Substitutions in a minibinder against a Boletales DUF6593 domain-containing protein

The target is a DUF6593 domain-containing protein from Boletales, possibly just one domain of it.

Target sequence: MNFLLAVDSPFNTTLLSPEGRMVYRIETATTSYSVSGALTTTVSKVSPDGQTQVELGRIAWQSGRPGTVIVHGHELFIARSKLWGSSRTFTALNGQAYKWSFENGSSLMASNDSKQAPAATYTPSSRSNPGLIHLTPHGLTITGDVLVTFVCVEGERRNSQRRSTV

Starting minibinder: MARRPVSFKERILSASSGSPLVRAVREAVKRVVASVLSSGSMSDAAKEDFVEDNAGAIRVLARTDPAFLRSLRESRFMQNRLDDFLRRGR

In silico complex, binder last:
């Protein structure tokens, strides 16, 4: 299943089906009670009529990094797979371990640790192509985990690029 | 001055309103921009980063959608920045 990103951003965008229906929303705001201006990103599924949405998960950002991460009402922990790498690992609600890793051209791939077929890929927008998230049939069984962890990994990467002088 | 090449997204947004997909992309982009600019919780620096990251798309929509341009003029963040922003994209 291919989802187009209306805006190529993990913080504020809509994911469109190949037919153009709004399926998921990613939205970032401060919390209602925050006096510190802390940011929260929510990932929601949009109803078929587009009038309601159901939250799949949320990320509370801390200094540009994921703090508390919730998927389907349960806390999810995302960790570095290696001390010196940019890869990130998580355990999905199905109890299986997954890893986001970087591919060519700033693309990301989520795959199961047991060397199974990829669960998802993210391809950033280019002059020739829109931003795209592809979920395999396996990835579709864990869509909430995939989308929320995508926001964590890509969001942290973009936050580091804005603050970096490298 | 040399113009930068038009991105794929800018080409889609500037297309005539024939395709349902093109209309859906336009509406989704306008919704996202409105949400960011109306946010009372995002800093001006964060809004500026968002606008610059999406400048081509926002300029295309401003040129082709009078209601969207009006919403930018009414935006607290954009109202004093809009003329310079549009001029920089010519």
């Amino acid at each position: 299943m291919n989802f187009l990103l209306a805006v190529d951003s993990p913080f504020n965008t809509t994911l469109l089906s190949p037919e153009g229906r709004m399926v998921y929303r990613i939205e970032t705001a401060t919390t209602s009670y925050s006096v510190s201006g802390a940011l929260t990103t929510t990932v929601s599924k949009v109803s078929p009529d587009g009038q309601t949405q159901v939250e799949l998960g949320r990320i509370a950002w801390q200094s540009g990094r994921p703090g508390t991460v919730i998927v389907h009402g349960h806390e999810l922990f995302i960790a570095r797979s290696k001390l010196w790498g940019s890869s990130r690992t998580f355990t999905a609600l199905n109890g299986q371990a997954y890893k986001w890793s970087f591919e060519n051209g700033s693309s990301l791939m989520a795959s199961n640790d047991s060397k199974q077929a990829p669960a998802a890929t993210y391809t950033p927008s280019s002059r020739s192509n829109p931003g795209l998230i592809h979920l395999t049939p396996h990835g579709l069984t864990i869509t909430g985990d995939v989308l929320v962890t995508f926001v964590c990994v890509e969001g942290e990467r973009r936050n580091s690029q804005r603050r970096s002088t490298v | 001055m040399a113009r930068r090449p038009v991105s794929f997204k800018e080409r889609i947004l500037s297309a005539s309103s024939g395709s349902p997909l093109v209309r859906a992309v336009r509406e989704a982009v306008k919704r996202v921009v409105a949400s960011v600019l109306s946010s009372g919780s995002m800093s001006d620096a964060a809004k500026e980063d968002f606008v610059e990251d999406n400048a081509g798309a926002i300029r295309v929509l401003a040129r082709t959608d009078p209601a969207f341009l009006r919403s930018l003029r009414e935006s607290r963040f954009m109202q004093n920045r809009l003329d310079d922003f549009l001029r920089r994209g010519r």

All structures and effects on binding described here came from computer prediction, not from laboratory measurement.

1. With p.Glu27Met, predicted affinity stayed about level with the starting design, which remained the reference. Glu27, in the binder's second helix, only grazed target Met22, and methionine did the same. Trading a charge for a hydrophobic chain probably mattered little so far out on the rim.

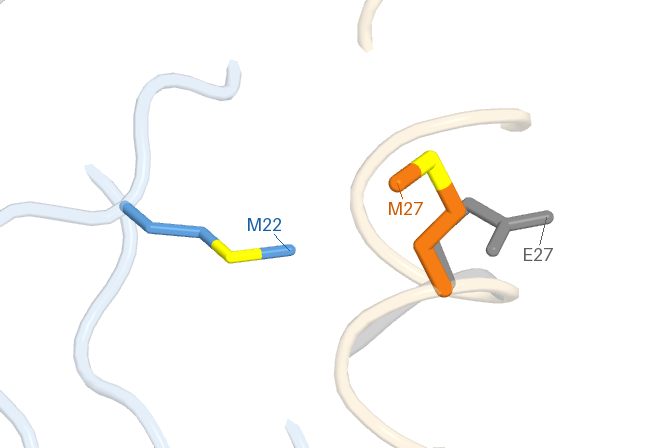
The p.Glu27Met substitution near target Met22, with the old side chain gray, the new one orange and target residues blue, as in all the close-ups. Only one of the repeated predictions is pictured each time, with dashes for its possible hydrogen bonds; a bond that most other predictions lack is treated as absent in the text.

2. The p.Asp49Asn variant ranked about the same as the reference and was not kept. Asp49, in the binder's third helix, lay against target Arg162 and formed a salt bridge with it. The similarly shaped but neutral asparagine preserved the packing without the bridge, which suggested that this charge pair was dispensable.

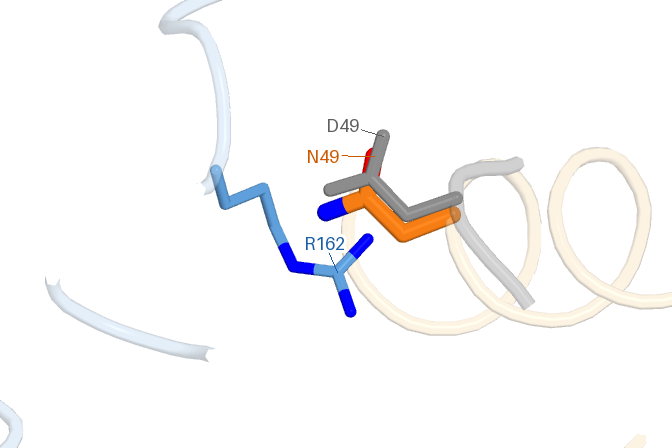
Binder p.Asp49Asn beside target Arg162.

3. Next came p.Val25Leu, which improved the modelled interface and became the reference. Valine at this second-helix position rested on Leu16, in a target strand. Leucine held that contact and also reached target Ala6. Its extra length plausibly covered more of this nonpolar patch, and leucine generally suits a helix better than valine does.

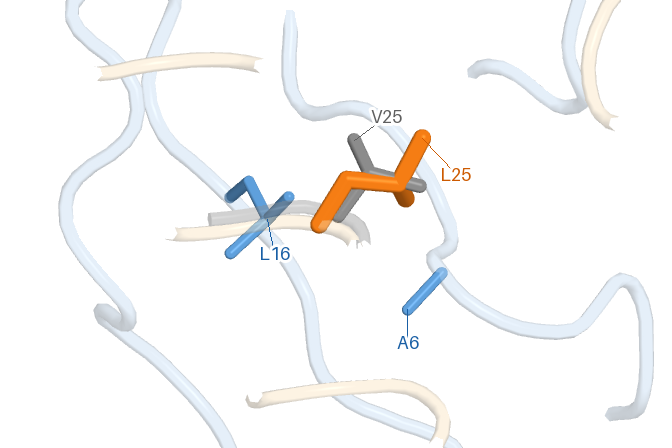
Binder p.Val25Leu with target Ala6 and Leu16.

4. For p.Ala24Leu, one position earlier in the helix, predicted affinity fell, so alanine stayed. Both side chains sat against Gly20 in a target loop, and leucine found no additional partner. Glycine lets a helix come right up to the target backbone, so there may have been little room for the larger group.

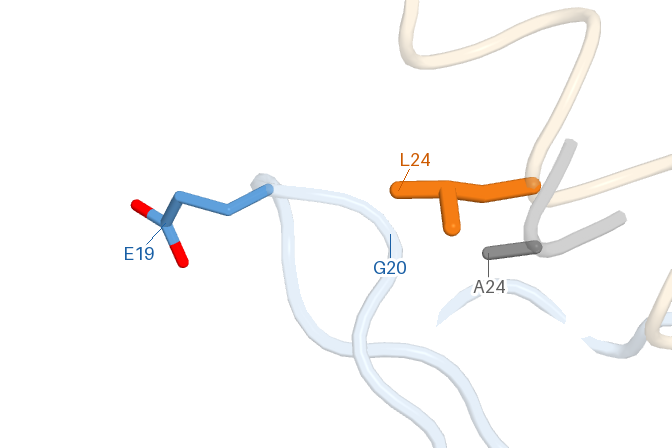
Binder p.Ala24Leu next to target Glu19 and Gly20.

5. Combining p.Pro5Tyr with p.Ser41Leu gave a design expected to be a weaker binder, and it was dropped. Both sites were in binder loops. Tyrosine leaned on target Arg127 as proline had. Ser41 had fitted against target Ala29 and Thr30 and hydrogen-bonded to the Thr30 backbone; leucine kept the Ala29 contact and bonded to Thr30 through its own backbone, but no longer packed there. A small polar residue may have fitted better, though either substitution could have been responsible.

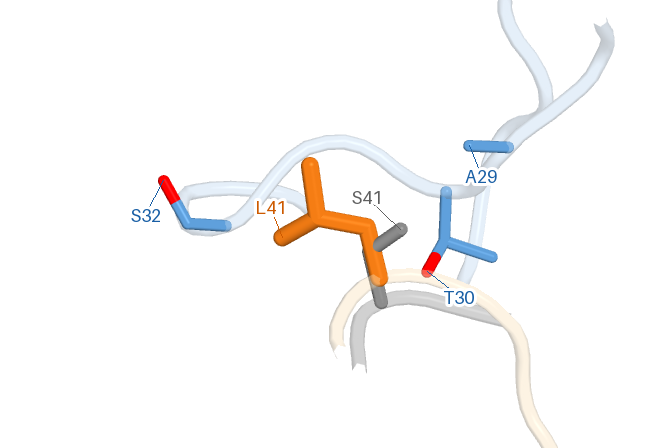
Binder p.Ser41Leu near target Ala29, Thr30 and Ser32, with the old binder laid onto the new pose.

6. The pair p.Pro5Gln and p.Met42Leu was computed to be favorable, and both entered the reference. Glutamine maintained proline's contact with target Arg127. In the binder loop after the second helix, Met42 had merely brushed target Asn12, whereas leucine settled against the strand residue Thr28. That nonpolar contact was a plausible source of the gain, but neither substitution was tested alone.

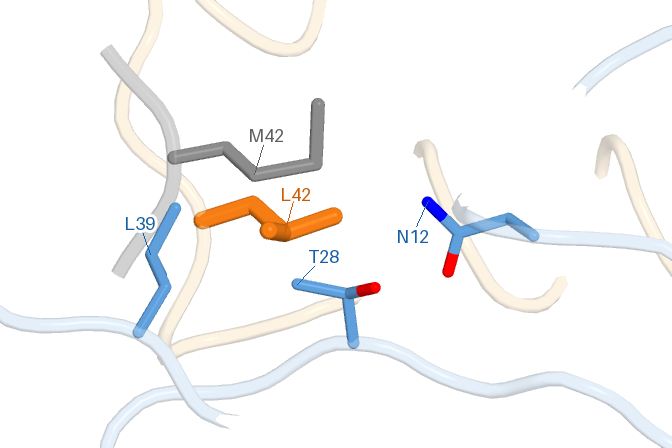
Binder p.Met42Leu among target Asn12, Thr28 and Leu39.

7. With p.Val36Thr and p.Phe50Met together, the modelled interface deteriorated sharply, and the pair was discarded. In the binder, Val36 of the second helix had rested on target Asn12, and Phe50 of the third on target Val7. The variant could not be placed reliably, so its contacts were unknown. Replacing a methyl with a hydroxyl, or a rigid ring with a flexible chain, could each have loosened the packing.

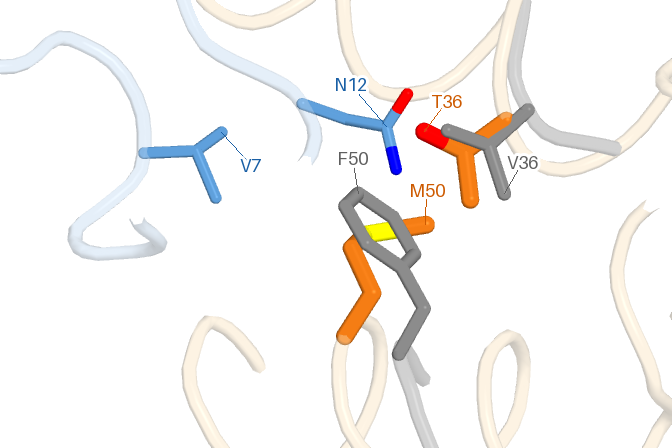
Binder p.Val36Thr and p.Phe50Met with target Val7 and Asn12.

8. The p.Leu42Gln variant ranked worse, and the reference kept its leucine. Glutamine gave up the packing against target Thr28 and instead hydrogen-bonded to that residue's backbone and to target Asn12. Polar groups must shed water to form such bonds, so the exchange may have returned less than the nonpolar contact had provided.

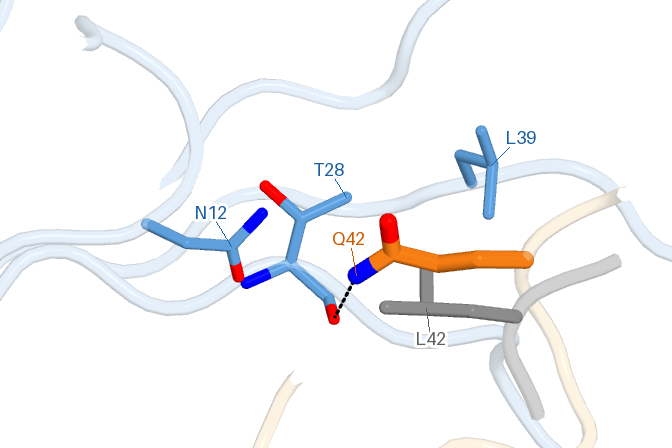
Binder p.Leu42Gln with target Asn12, Thr28 and Leu39.

9. On its own, p.Val36Ala lowered predicted affinity steeply and was rejected. Valine had been seated against target Asn12, and with alanine no dependable binding arrangement emerged. Together with the threonine in step 7, this suggested that the site needed valine's full nonpolar bulk, even though its partner was a polar residue.

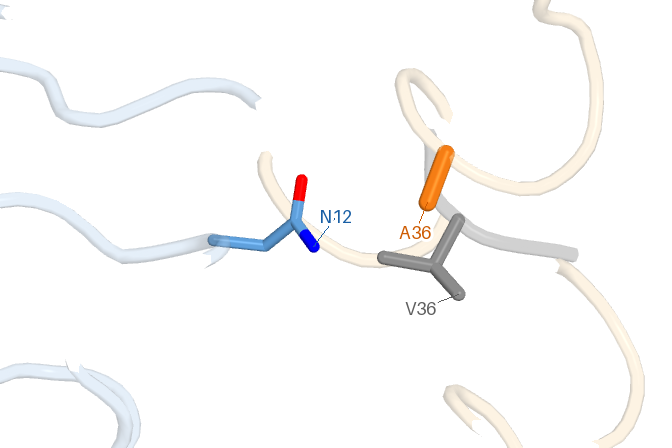
Binder p.Val36Ala beside target Asn12.

10. The combination of p.Ala24Val and p.Glu27Asp was computed to be highly unfavorable, leaving the reference unchanged. Binder Ala24 had lain against target Gly20, with Glu27 just skimming target Met22; the variant's placement was too uncertain to assign contacts. Crowding by valine would agree with step 4, but valine and aspartate are both poor helix formers, so the blame could not be divided.

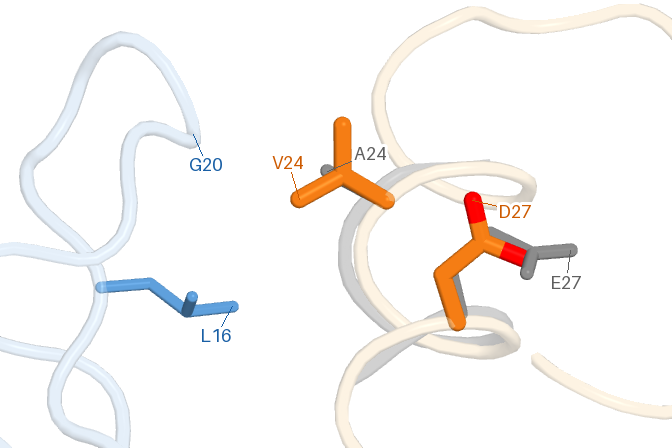
Binder p.Ala24Val and p.Glu27Asp, shown with target Leu16 and Gly20.

11. A design carrying p.Ser7Pro and p.Asn54Arg was expected to be a much weaker binder and was set aside. Binder Ser7, in the loop before the first helix, had lightly touched target Ser126 and Arg127. Binder Asn54, in the third helix, had been just within reach of target Val7 and Asp8. No trustworthy complex was obtained. Proline might have distorted the loop, or arginine might have been too large.

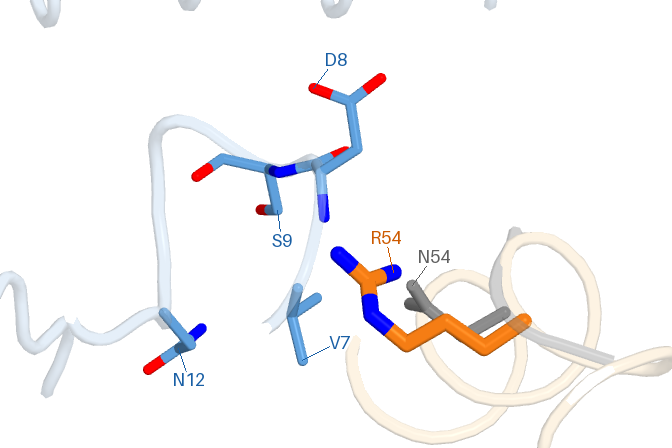
Binder p.Asn54Arg near target Val7, Asp8, Ser9 and Asn12, with the variant laid onto the earlier design's pose.

12. Tried alone, p.Asn54Leu ranked far worse, so asparagine was retained. Again the binder had no well-defined position on the target. Asparagine's faint contacts with target Val7 and Asp8 did not explain so large a loss. Since both replacements tried here were bulkier, a compact polar residue may have been needed for the fit or for the binder's own structure.

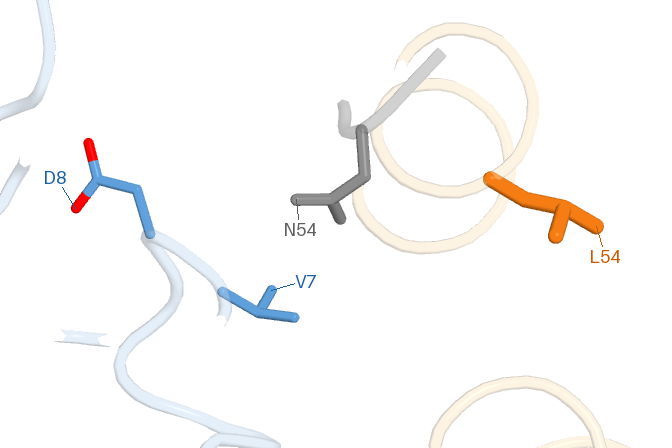
Binder p.Asn54Leu near target Val7 and Asp8, with the variant laid onto the earlier design's pose.

13. Pairing p.Ser7Thr with p.Glu27Met left predicted affinity essentially unchanged, and neither was adopted. Threonine stayed at the fringe of target Ser126 and Arg127, and methionine at the fringe of target Met22, like the residues they replaced. Elsewhere, binder Arg31 came to rest on target Arg25, while binder Gln5 and Leu42 lost their packing against target Arg127 and Thr28. These shifts apparently balanced out or mattered little.

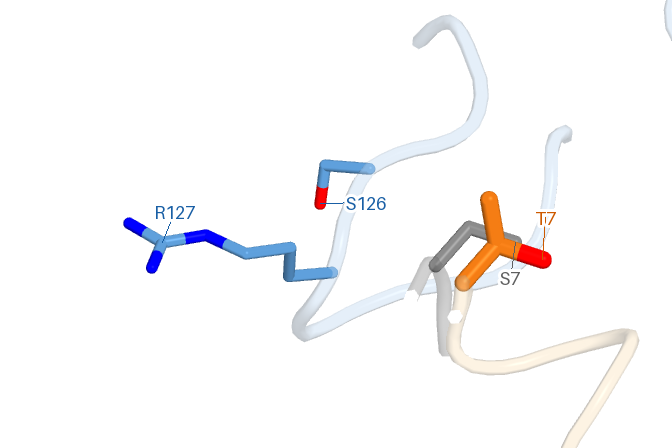
Binder p.Ser7Thr beside target Ser126 and Arg127.

14. With p.Ala24Gly and p.Glu27Arg, predicted affinity rose, making this the new reference. Glycine only grazed target Leu16 and Gly20, where alanine had pressed on Gly20, and arginine lightly touched target Gly20 and Met22. The clearer gains lay elsewhere: binder Phe8 formed a backbone-to-backbone hydrogen bond with target Arg127, binder Ala28 met target Thr14, and binder Ser41 gained a hydrogen bond to target Thr30, although binder Leu42 left target Thr28. Removing a methyl may have let the helix settle more comfortably, consistent with steps 4 and 10, but arginine could also have contributed.

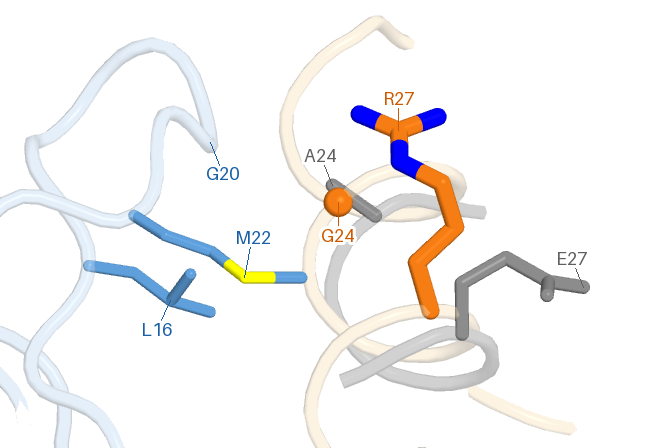
Binder p.Ala24Gly and p.Glu27Arg with target Leu16, Gly20 and Met22.

15. Introducing p.Phe8Asn with p.Ala45Tyr made the modelled interface deteriorate, and the reference stood. Phe8, in the binder's first helix, had covered target Ser128, Asn129 and Pro130. Asparagine kept the backbone bond to Arg127 and added a hydrogen bond to the Ser128 backbone, but packed against Ser128 only. In the third helix, Ala45 had brushed target Ser164, while tyrosine found no lasting partner. Binder Ala28 picked up target Met22. Losing the ring's coverage seemed the likelier cause, though it was not isolated.

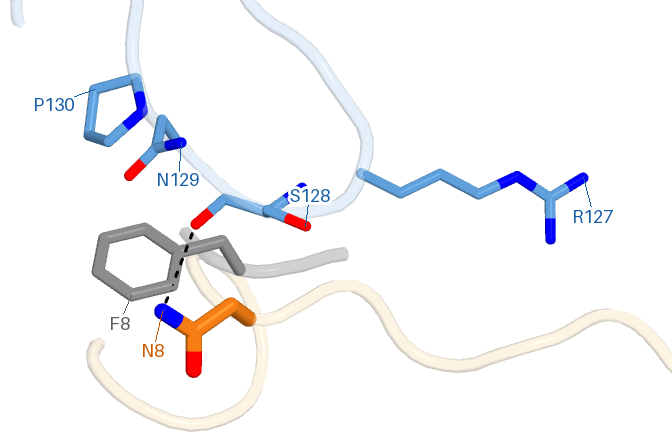
Binder p.Phe8Asn against target Arg127, Ser128, Asn129 and Pro130.

16. The design with p.Ala28Asp and p.Phe50Arg ranked much worse and was not carried forward. Binder Ala28 had nestled against target Thr14 and Leu16, and binder Phe50 against target Val7. The variant had no reliable placement. Each substitution put a charge at a largely nonpolar contact, where giving up water is costly, so either might have been enough.

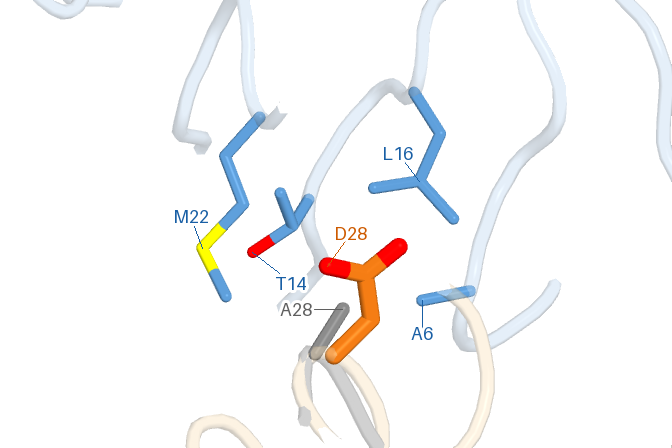
Binder p.Ala28Asp among target Ala6, Thr14, Leu16 and Met22, with the variant laid onto the earlier design's pose.

17. Together, p.Phe8Trp and p.Lys9Val produced a design expected to be a stronger binder, which took over as the reference. Tryptophan retained phenylalanine's contacts with target Ser128, Asn129 and Pro130 and extended to Leu4 on a target strand, while its backbone hydrogen bond moved from Arg127 to Ser126. Next door, valine gave up lysine's hydrogen bond to the backbone of target Ala6 and made only slight contact there. The broader ring was the more plausible contributor, in keeping with step 15, but the two effects were not separated.

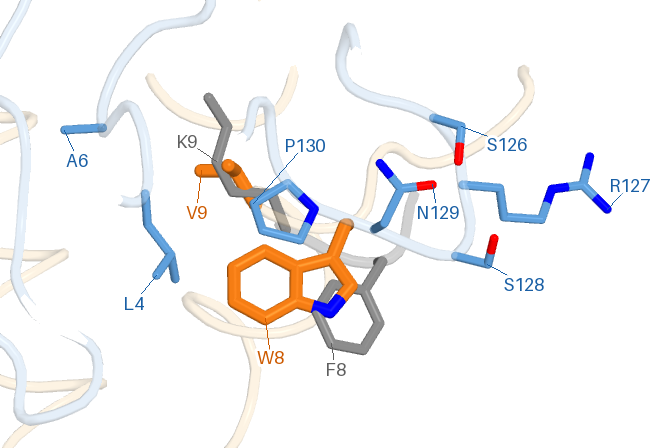
Binder p.Phe8Trp and p.Lys9Val with target Leu4, Ala6 and the loop from Ser126 to Pro130.

18. The p.Ser16Lys substitution was computed to be roughly neutral and was not kept. Neither serine nor lysine at this binder loop position made a persistent contact with the target, so the added charge presumably had little to act on.

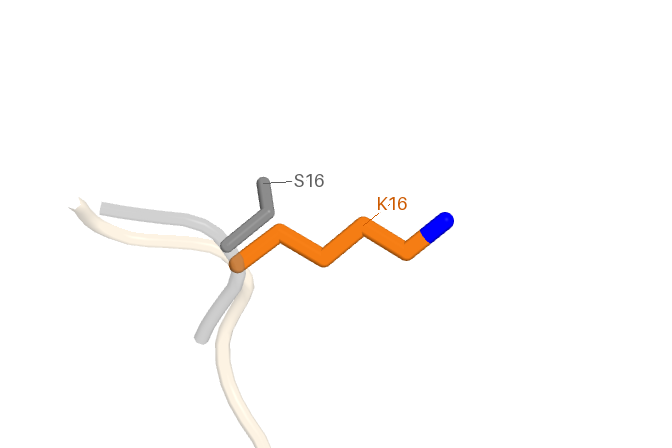
Binder p.Ser16Lys, with no target residue near enough to be drawn.

The best design overall was the reference from step 17, carrying p.Pro5Gln, p.Phe8Trp, p.Lys9Val, p.Ala24Gly, p.Val25Leu, p.Glu27Arg and p.Met42Leu. It ranked far better than the starting design, and its interface was predicted with confidence.

Final sequence: MARRQVSWVERILSASSGSPLVRGLRRAVKRVVASVLSSGSLSDAAKEDFVEDNAGAIRVLARTDPAFLRSLRESRFMQNRLDDFLRRGR

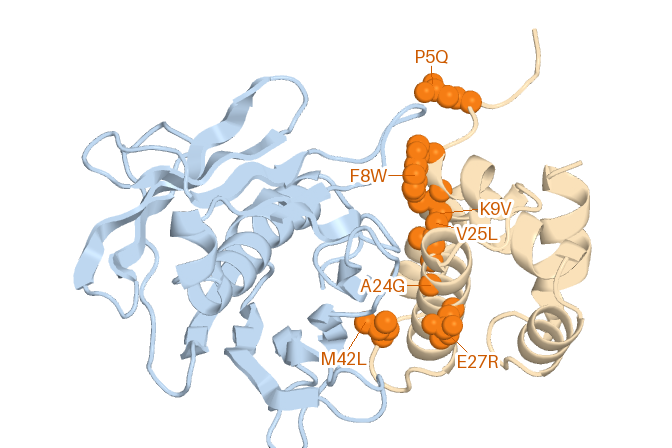
The whole final complex, with the target pale blue, the binder pale orange and the side chains that differ from the start as orange spheres.

For this target, the predictions favored close nonpolar packing sized to each site. Along the binder's second helix, that meant Leu25 across target Ala6 and Leu16, a small Ala28 against Thr14 and Leu16, and Val36 on Asn12, supported by the untested Leu21, Val29 and Val32. They also favored aromatic rings at binder position 8, between target Leu4 and the Ser128 to Pro130 loop, and at position 50, on target Val7, although the evidence for these and for Ala28 came from paired substitutions. Leucine was preferred to glutamine at binder position 42, which ended up against target Leu39.

Small residues fared best at binder position 24, facing target Gly20, and apparently at 41, where serine hydrogen-bonded to target Thr30. Asparagine was preferred at 54 for reasons that remained unclear. Binder Asp49 and Asp53 paired with target Arg162, though the charge at 49 appeared optional, and positions 16 and 27 showed some tolerance. The predictions argued against adding bulk at 24 or 54, shrinking Val36, putting charges at 28 and 50, and trading nonpolar coverage for extra hydrogen bonds.